Antibody variants against a bacterial DUF86 domain-containing protein

Target sequence: MPSSNPGRRLSDIIDMCDDIAAFVADMSDPAALRQDRKTFRAVERCLLIIAEAATKLGPAADALCPGIPWRDVRGLGNVIRHEYDGLDANRIWATVQEDLPPLRAACVAALEKLRH

Starting antibody Fv: VH: EVQLLESGGGLVQPGGSLRLSCAASGFSFYLYPMSWVRQAPGKGLEWVSSISHKGKRTYYADSVKGRFTISRDNSKNTLYLQMNSLRAEDTAVYYCARGTASGVPNDMGMDVWGQGTTVTVSS VL: QAVLTQPASLSASPGASASLTCTLRSGINVGGYYIYWYQQKPGSPPQYLLRYYTDKNKQQGSGVPSRFSGSKDASANAGILLISGLQSEDEADYYCMIAYKGSLVFGGGTKLTVL

Here is the predicted structure of the unmutated complex.
């Protein structure tokens, strides 16, 4: 069966968004992220976990969170999986700043619906 | 209707302790980060502390580190602030505030506020 | 130097516009920060107005009229709250806020008077 616990997958996404926010809390631009390799790898790992959770959600994601580009969320691994091929801190930073906020909010709204 | 209701304020001597509570209703409390913000009489807003939705991460203003402890009980929909070693400068109205659902990096904004509870520290 | 600086007061006429500034300290670039705006009337708790990062990444608070809007002025290193079509009920204190170095930092507030 596709994911038997969509609530867990949504929760995993929320938790990874929160971890990323904590990791970069004192950074203001992508240069700060590029210069901190430990944090950069931690953020990459969190993005991969988000992509895996989105994959495990399967087709239910579109119904639970309309308006989220789930294909792109599942494809986050393509942005970052080839770090030795010229990893772009600018792309990671833009993802974190622009794409994660609506994703987290949509996951919260979906979890509120599922508890009914 | 989303509601936050603070309690536990009062008059206390310097060096004393108080525990503030904030009862939350009308939303899924366990999904939202929460904050305490205070306002001294006639003064502006000062952030005190924040806590992540599962309580895994806590944040404190430098002025209260080591003296105040934020916590939450998601089964009771309640946020707490334990205040120890109170000083006159801690005198303020203390507001409970809900963080936005977006939770972006560098963004622990507050979109719903309680009415506040007053803490007075004087000898 | 304070992290955020707001003018202490501002006056404007009913029907006009008010532009409230929130200037970041030298060395902190406004472009990297979400600017939050709060309104507070006497005897009441603060109320969330809006947040602004870019035109594509902004949020209006629930029930907040569209005549309230946010922007940034990069040359002034400032967040801007624009209130158009000023009404008497807009008379209030206005605070900006950012997350900076693991802390949330408020500006000192601007008292807006509508005359």
């Amino acid at each position: 069966m596709p994911s038997s616990n969509p609530g867990r997958r949504l929760s995993d996404i929320i938790d990874m968004c929160d971890d990323i926010a904590a990791f970069v809390a004192d950074m203001s631009d992508p240069a700060a992220l590029r210069q901190d390799r430990k944090t950069f790898r931690a953020v990459e790992r969190c993005l991969l976990i988000i992509a895996e959770a989105a994959t495990k959600l399967g087709p239910a994601a579109d119904a639970l969170c309309p308006g989220i580009p789930w294909r792109d969320v599942r494809g986050l691994g393509n942005v970052i999986r080839h770090e030795y091929d010229g990893l772009d801190a600018n792309r990671i930073w833009a993802t974190v700043q622009e794409d994660l906020p609506p994703l987290r909010a949509a996951c919260v709204a979906a979890l509120e619906k599922l508890r009914h | 209707e989303v509601q936050l209701l603070e309690s536990g304020g009062g008059l206390v001597q310097p060096g004393g302790s108080l525990r503030l509570s904030c009862a939350a209703s009308g939303f899924s409390f366990y999904l939202y980060p929460m904050s305490w913000v205070r306002q001294a009489p006639g003064k502006g807003l000062e952030w005190v502390s924040s806590i992540s939705h599962k309580g895994k991460r806590t944040y404190y203003a430098d002025s209260v580190k080591g003296r105040f402890t934020i916590s939450r009980d998601n089964s009771k929909n309640t946020l707490y602030l334990q205040m120890n070693s109170l000083r006159a400068e801690d005198t303020a109205v203390y507001y409970c505030a809900r963080g936005t659902a977006s939770g972006v990096p560098n963004d622990m904004g507050m979109d719903v506020w309680g009415q506040g509870t007053t803490v007075t520290v004087s000898s | 130097q304070a992290v955020l600086t707001q003018p202490a007061s501002l006056s404007a006429s009913p029907g006009a516009s008010a532009s409230l500034t929130c200037t970041l300290r030298s060395g902190i670039n406004v472009g990297g920060y979400y600017i939050y705006w709060y309104q507070q009337k006497p005897g009441s708790p603060p109320q969330y107005l809006l947040r602004y990062y870019t035109d594509k990444n902004k949020q209006q608070g629930s029930g907040v009229p569209s005549r309230f809007s946010g922007s940034k002025d990069a040359s002034a290193n400032a967040g801007i709250l624009l209130i158009s079509g000023l009404q008497s009920e807009d008379e209030a204190d206005y605070y900006c806020m950012i997350a900076y170095k693991g802390s949330l930092v408020f500006g000192g507030g601007t008292k807006l008077t509508v005359l």

The site is mostly helical. One side runs from Ile14 to Phe23, includes the acidic Asp15, Asp18 and Asp19, and continues into a loop around Ala25. The other runs from Gln97 to Arg115, with nonpolar Pro101, Ala105, Val108 and Leu111 set among charged residues.

Antibody residues are labelled heavy-chain or light-chain, and unlabelled residues belong to the target. Numbering is sequential along each chain. Every structure and outcome here is a prediction, with no binding measurement behind it. Each design is made from the current lead, initially the starting antibody, and compared with it.

The first design combines heavy-chain Ser102Lys and Val104Ile in CDR-H3, where both original residues rest against Pro101. It ranks far worse and is dropped. The complex cannot be modelled reliably, so there are no new contacts to read. One possibility is that a long, charged lysine does not fit where the serine sits, though the pair does not isolate it.

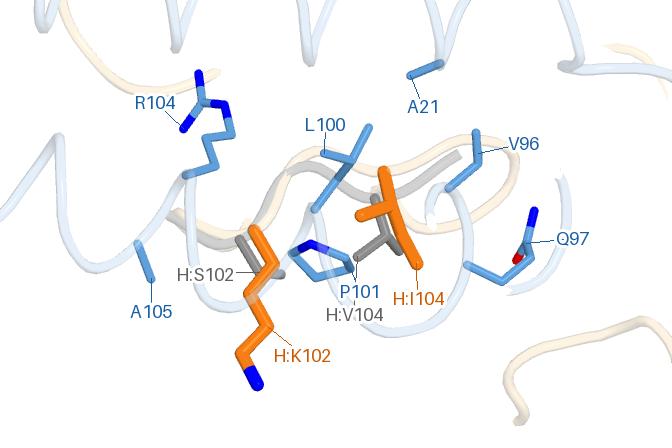
Heavy-chain Ser102Lys and Val104Ile near Pro101 and Arg104, with old side chains gray, new ones orange and target residues blue. These views use one predicted model apiece and draw its polar contacts as dashes; the text follows the consensus of the predictions, so the two can differ.

Heavy-chain Ala101Asp and Ser102Tyr come next. The alanine lies against Ala105 and Val108 and hydrogen bonds to Arg104 through its backbone, while the serine touches Pro101. This pair is predicted to weaken binding greatly, and the starting antibody stays. Again no trustworthy pose emerges. Putting a charge against a nonpolar patch and a large ring beside it could each disrupt a close fit.

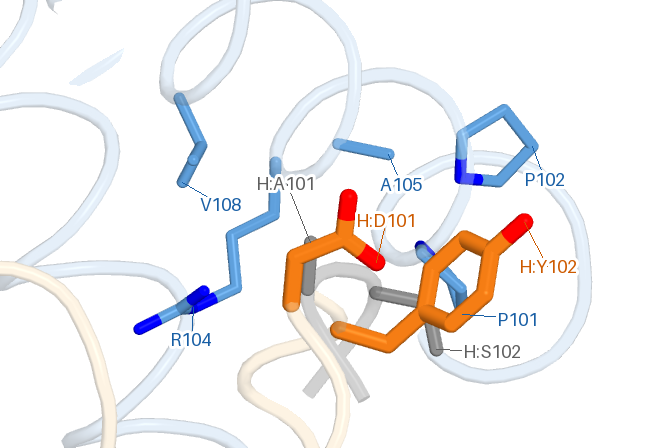
Heavy-chain Ala101Asp and Ser102Tyr with Pro101, Arg104, Ala105 and Val108.

Heavy-chain Lys56Arg alters a CDR-H2 residue salt-bridged to Asp19, and is paired with heavy-chain Pro105Arg, at a CDR-H3 contact with Ala21 and Val96. The design ranks about the same and is not kept. Heavy-chain Arg56 has no stable partner, while heavy-chain Arg105 hydrogen bonds to the backbone of Ala25 and Met27. The gains and losses may roughly cancel.

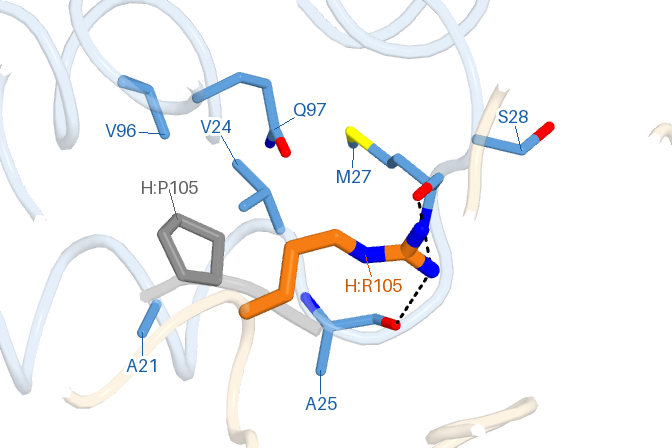
Heavy-chain Pro105Arg with Ala21, Ala25, Met27 and Val96.

Heavy-chain Val104Ile now appears alone, enlarging the valine that touches Pro101. It is predicted to be harmless, with no gain, so the current lead stands. The isoleucine settles against Ala21 instead. Since this mutation is tolerated, heavy-chain Ser102Lys becomes the likelier cause of the first design's large drop.

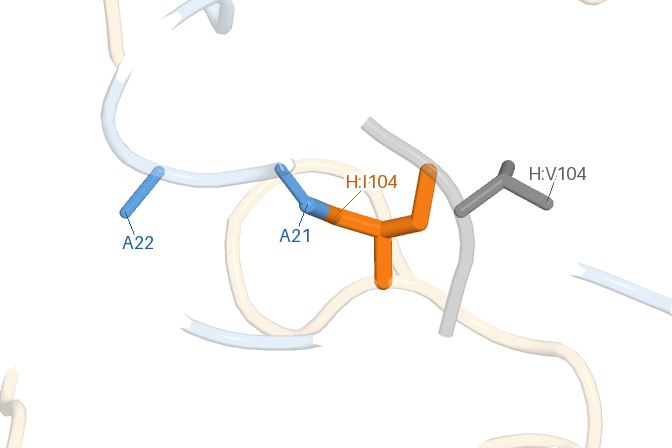
Heavy-chain Val104Ile near Ala21 and Ala22, with the old antibody superimposed on the new pose.

The next design joins heavy-chain His53Ser in CDR-H2 with light-chain Gly102Ala in CDR-L3. The histidine contacts Ile14 and hydrogen bonds to Asp15 and Asp18, whereas the glycine only grazes Ala25 and Asp26. The pair ranks better and becomes the current lead. The serine keeps just the bond to Asp18, and the alanine still only skims the loop, so the contacts do not explain the gain. A smaller side chain may ease crowding in CDR-H2, or alanine may stiffen CDR-L3.

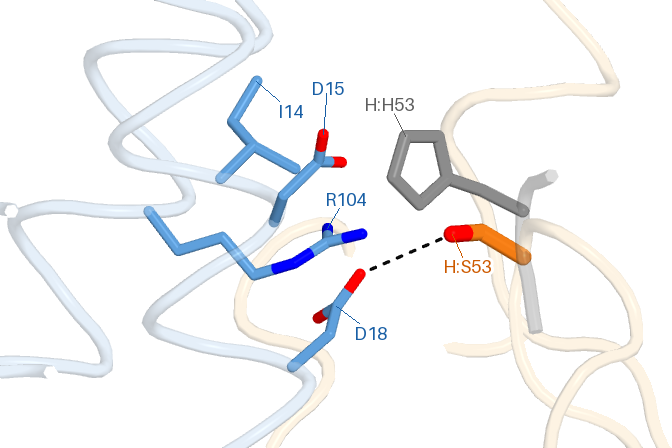
Heavy-chain His53Ser with Ile14, Asp15, Asp18 and Arg104.

Heavy-chain Asp107Asn removes the charge from a CDR-H3 residue that makes no lasting target contact. The ranking hardly moves, and the mutation is left behind. The asparagine finds no partner either. Nearby, the backbone of heavy-chain Gly103 gains a hydrogen bond to Arg104, and heavy-chain Val104 shifts from Pro101 to Asp18, apparently to no net benefit.

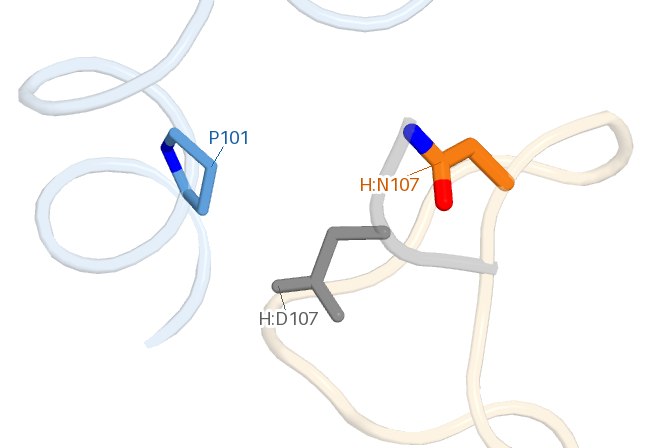
Heavy-chain Asp107Asn near Pro101.

Heavy-chain Asp107Ala is then tried with light-chain Lys56Ser in CDR-L2. Neither original residue engages the target consistently. Together the mutations are predicted to strengthen binding, and both enter the current lead. The alanine now sits against Pro101, while the serine remains without a partner. Because asparagine made little difference, a small nonpolar contact with the proline ring is a more plausible explanation than loss of the negative charge alone. A contribution from the light-chain mutation cannot be excluded.

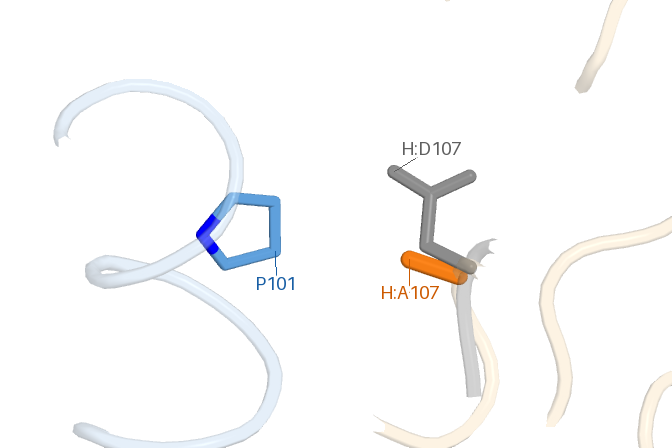
Heavy-chain Asp107Ala near Pro101.

In CDR-H1, heavy-chain Ser28Leu is combined with heavy-chain Tyr30Asp. The serine touches Glu112 and bonds to it through its backbone, and the tyrosine lies along Arg115 and hydrogen bonds to it. The design ranks level with the current lead and is set aside. The leucine reaches both Glu112 and Arg115 but lacks the backbone bond, and the aspartate fails to pair with Arg115 despite its opposite charge. Heavy-chain Lys54 also loses its salt bridge to Asp15. The leucine's broader packing may offset these losses.

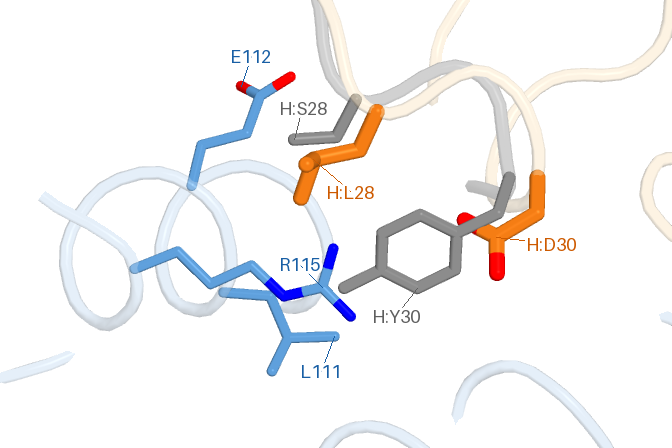
Heavy-chain Ser28Leu and Tyr30Asp with Leu111, Glu112 and Arg115.

Heavy-chain Arg57Tyr changes a CDR-H2 arginine that forms a salt bridge with Asp19 in the starting antibody but only leans on Ala22 in the current lead. This single mutation is predicted to be helpful and is carried forward. The tyrosine packs against both Asp19 and Ala22 and hydrogen bonds to the aspartate, while heavy-chain Ser53 gains a bond to Arg104. A rigid ring with a hydroxyl probably suits this spot because it can cover the helix surface and still satisfy the carboxylate. An acidic patch need not be met with a positive charge at every position.

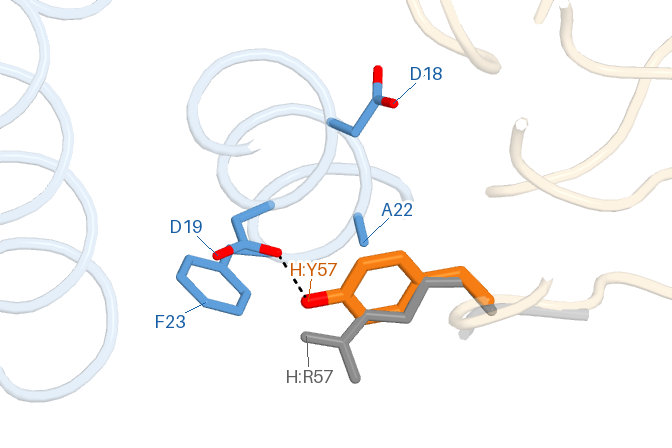
Heavy-chain Arg57Tyr with Asp18, Asp19, Ala22 and Phe23.

Next door, heavy-chain Lys56Arg returns on its own, again replacing the lysine paired with Asp19. Predicted binding is essentially unchanged, and the lysine stays. This time the arginine preserves the salt bridge, which suggests that either basic side chain can serve.

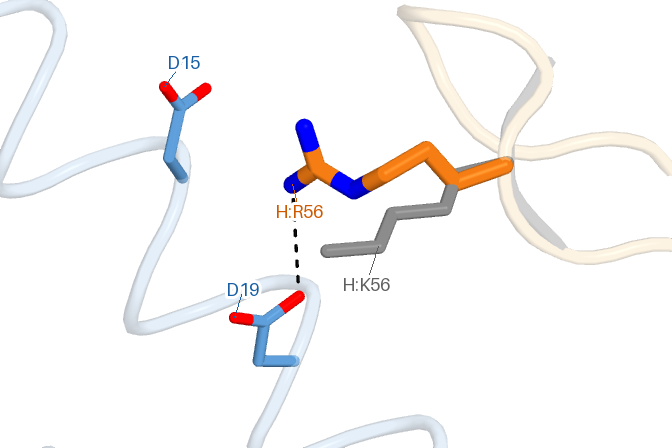
Heavy-chain Lys56Arg with Asp15 and Asp19.

Heavy-chain Phe27Lys and Val104Ile alter two marginal contacts: the CDR-H1 phenylalanine just brushes Glu112, and the valine by now only brushes Ala21. The pair is predicted to be harmless but is not adopted. The lysine lies against Arg115 and bonds to it through its backbone, and heavy-chain Ser28 trades its backbone bond to Glu112 for a side-chain one. The isoleucine stays as loosely engaged as the valine. The edge of the site near Arg115 seems to accept several arrangements.

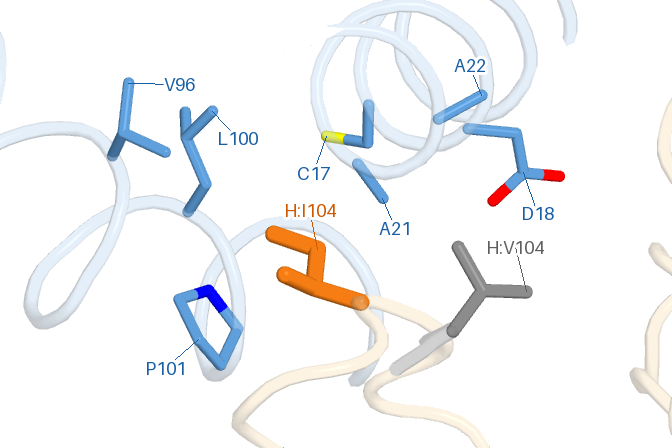
Heavy-chain Val104Ile with Asp18, Ala21, Val96 and Pro101.

Another design pairs heavy-chain Ser28Leu, at the contact with Glu112, with heavy-chain Val104Gly, which removes the side chain grazing Ala21. It ranks about the same, leaving the current lead in place. The leucine retains the backbone bond and packing at Glu112 and extends to Arg115, while the glycine remains at the fringe of Ala21. The added packing may be too exposed to count for much.

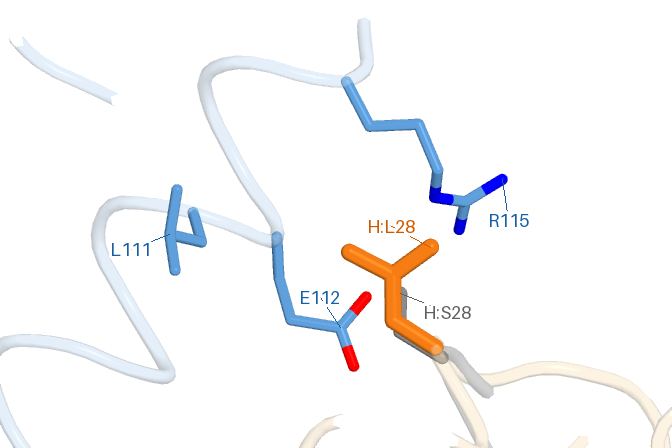
Heavy-chain Ser28Leu with Leu111, Glu112 and Arg115.

Heavy-chain Lys54Glu reverses the charge of a CDR-H2 residue that packs and forms a salt bridge with Asp15. It comes with light-chain Tyr34Thr, which shortens a CDR-L1 side chain hydrogen bonded to the backbone of Gln97. The combination is predicted to be harmful and is discarded. The glutamate puts a negative charge close to Asp15, and the threonine no longer holds the target. An earlier design lost this salt bridge with no net penalty, so repulsion, the missing tyrosine bond or both are likelier causes than loss of the bridge itself.

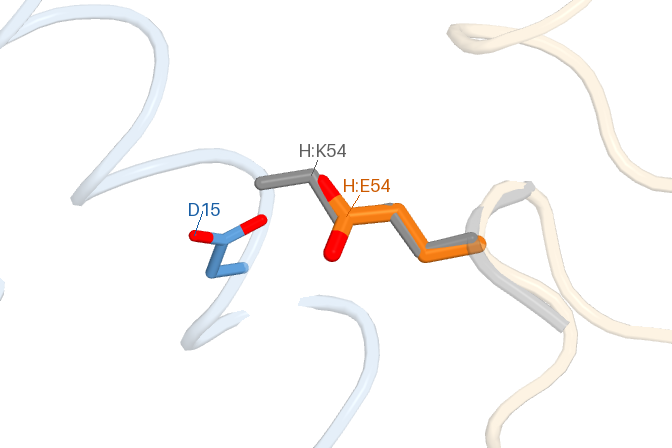
Heavy-chain Lys54Glu beside Asp15.

Heavy-chain Ser28Leu, at the Glu112 contact, is also tested with heavy-chain Asn106Gly. In the current lead this CDR-H3 asparagine rests on Gln97 and hydrogen bonds to it. The design ranks neither better nor worse, and neither mutation is retained. The leucine spans Leu111, Glu112 and Arg115 with the backbone bond intact, while the glycine scarcely reaches Gln97. Either the leucine compensates or the asparagine contributes little.

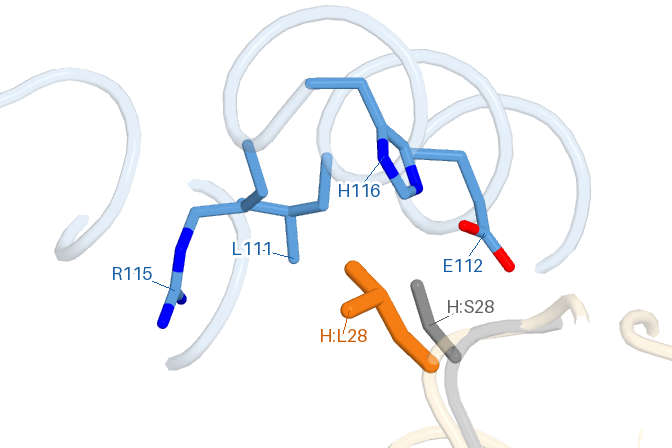
Heavy-chain Ser28Leu with Leu111, Glu112, Arg115 and His116.

Taken alone, heavy-chain Val104Gly strips away the valine side chain at the fringe of Ala21. It makes no appreciable difference to predicted binding, and the valine remains. The glycine is just as peripheral, and heavy-chain Pro105 picks up a contact with Ala25. With glycine, valine and isoleucine ranking alike, side-chain size appears to matter little here.

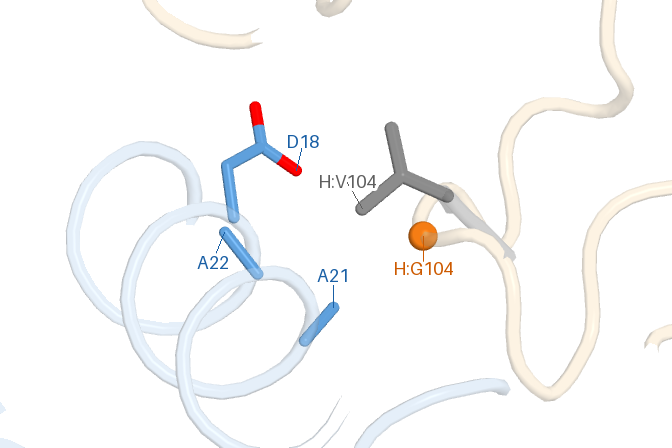
Heavy-chain Val104Gly with Asp18, Ala21 and Ala22.

The best design overall carries heavy-chain His53Ser, Arg57Tyr and Asp107Ala with light-chain Lys56Ser and Gly102Ala. It ranks far better than the starting antibody, and its interface is predicted with confidence.

Final antibody Fv: VH: EVQLLESGGGLVQPGGSLRLSCAASGFSFYLYPMSWVRQAPGKGLEWVSSISSKGKYTYYADSVKGRFTISRDNSKNTLYLQMNSLRAEDTAVYYCARGTASGVPNAMGMDVWGQGTTVTVSS VL: QAVLTQPASLSASPGASASLTCTLRSGINVGGYYIYWYQQKPGSPPQYLLRYYTDSNKQQGSGVPSRFSGSKDASANAGILLISGLQSEDEADYYCMIAYKASLVFGGGTKLTVL

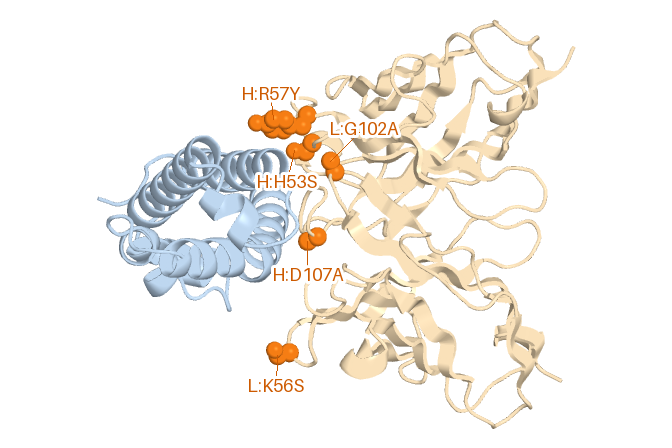
The whole final complex, with the target pale blue, the antibody pale orange and the side chains that differ from the start as orange spheres.

At the centre of this site, the predictions favor small CDR-H3 side chains: heavy-chain Ala101 against Ala105 and Val108, and heavy-chain Ser102 and Ala107 against Pro101. Heavy-chain Leu31 and Tyr32, never varied here, extend the cover over Val108, Leu111 and Glu112, and the backbones of heavy-chain Leu31 and Ala101 hold Arg104.

Along the acidic helix, they favor hydrogen bond donors alongside positive charge: heavy-chain Ser53 at Asp18, heavy-chain Lys54 at Asp15, and lysine or arginine at heavy-chain position 56 for Asp19. Heavy-chain Tyr57, lying over Asp19 and Ala22, is the one gain traceable to a single mutation. Light-chain Tyr34, Tyr53 and Ala102 complete the modelled interface with hydrogen bonds to Gln97, Glu98 and Ala25, respectively.

The predictions argue against bulky or charged residues at heavy-chain positions 101 and 102, and against an acid facing Asp15 combined with loss of light-chain Tyr34, although these warnings all rest on paired mutations. Heavy-chain positions 27, 28, 30 and 104 to 106 tolerate the substitutions tried, but extra contacts there bring no clear predicted gain.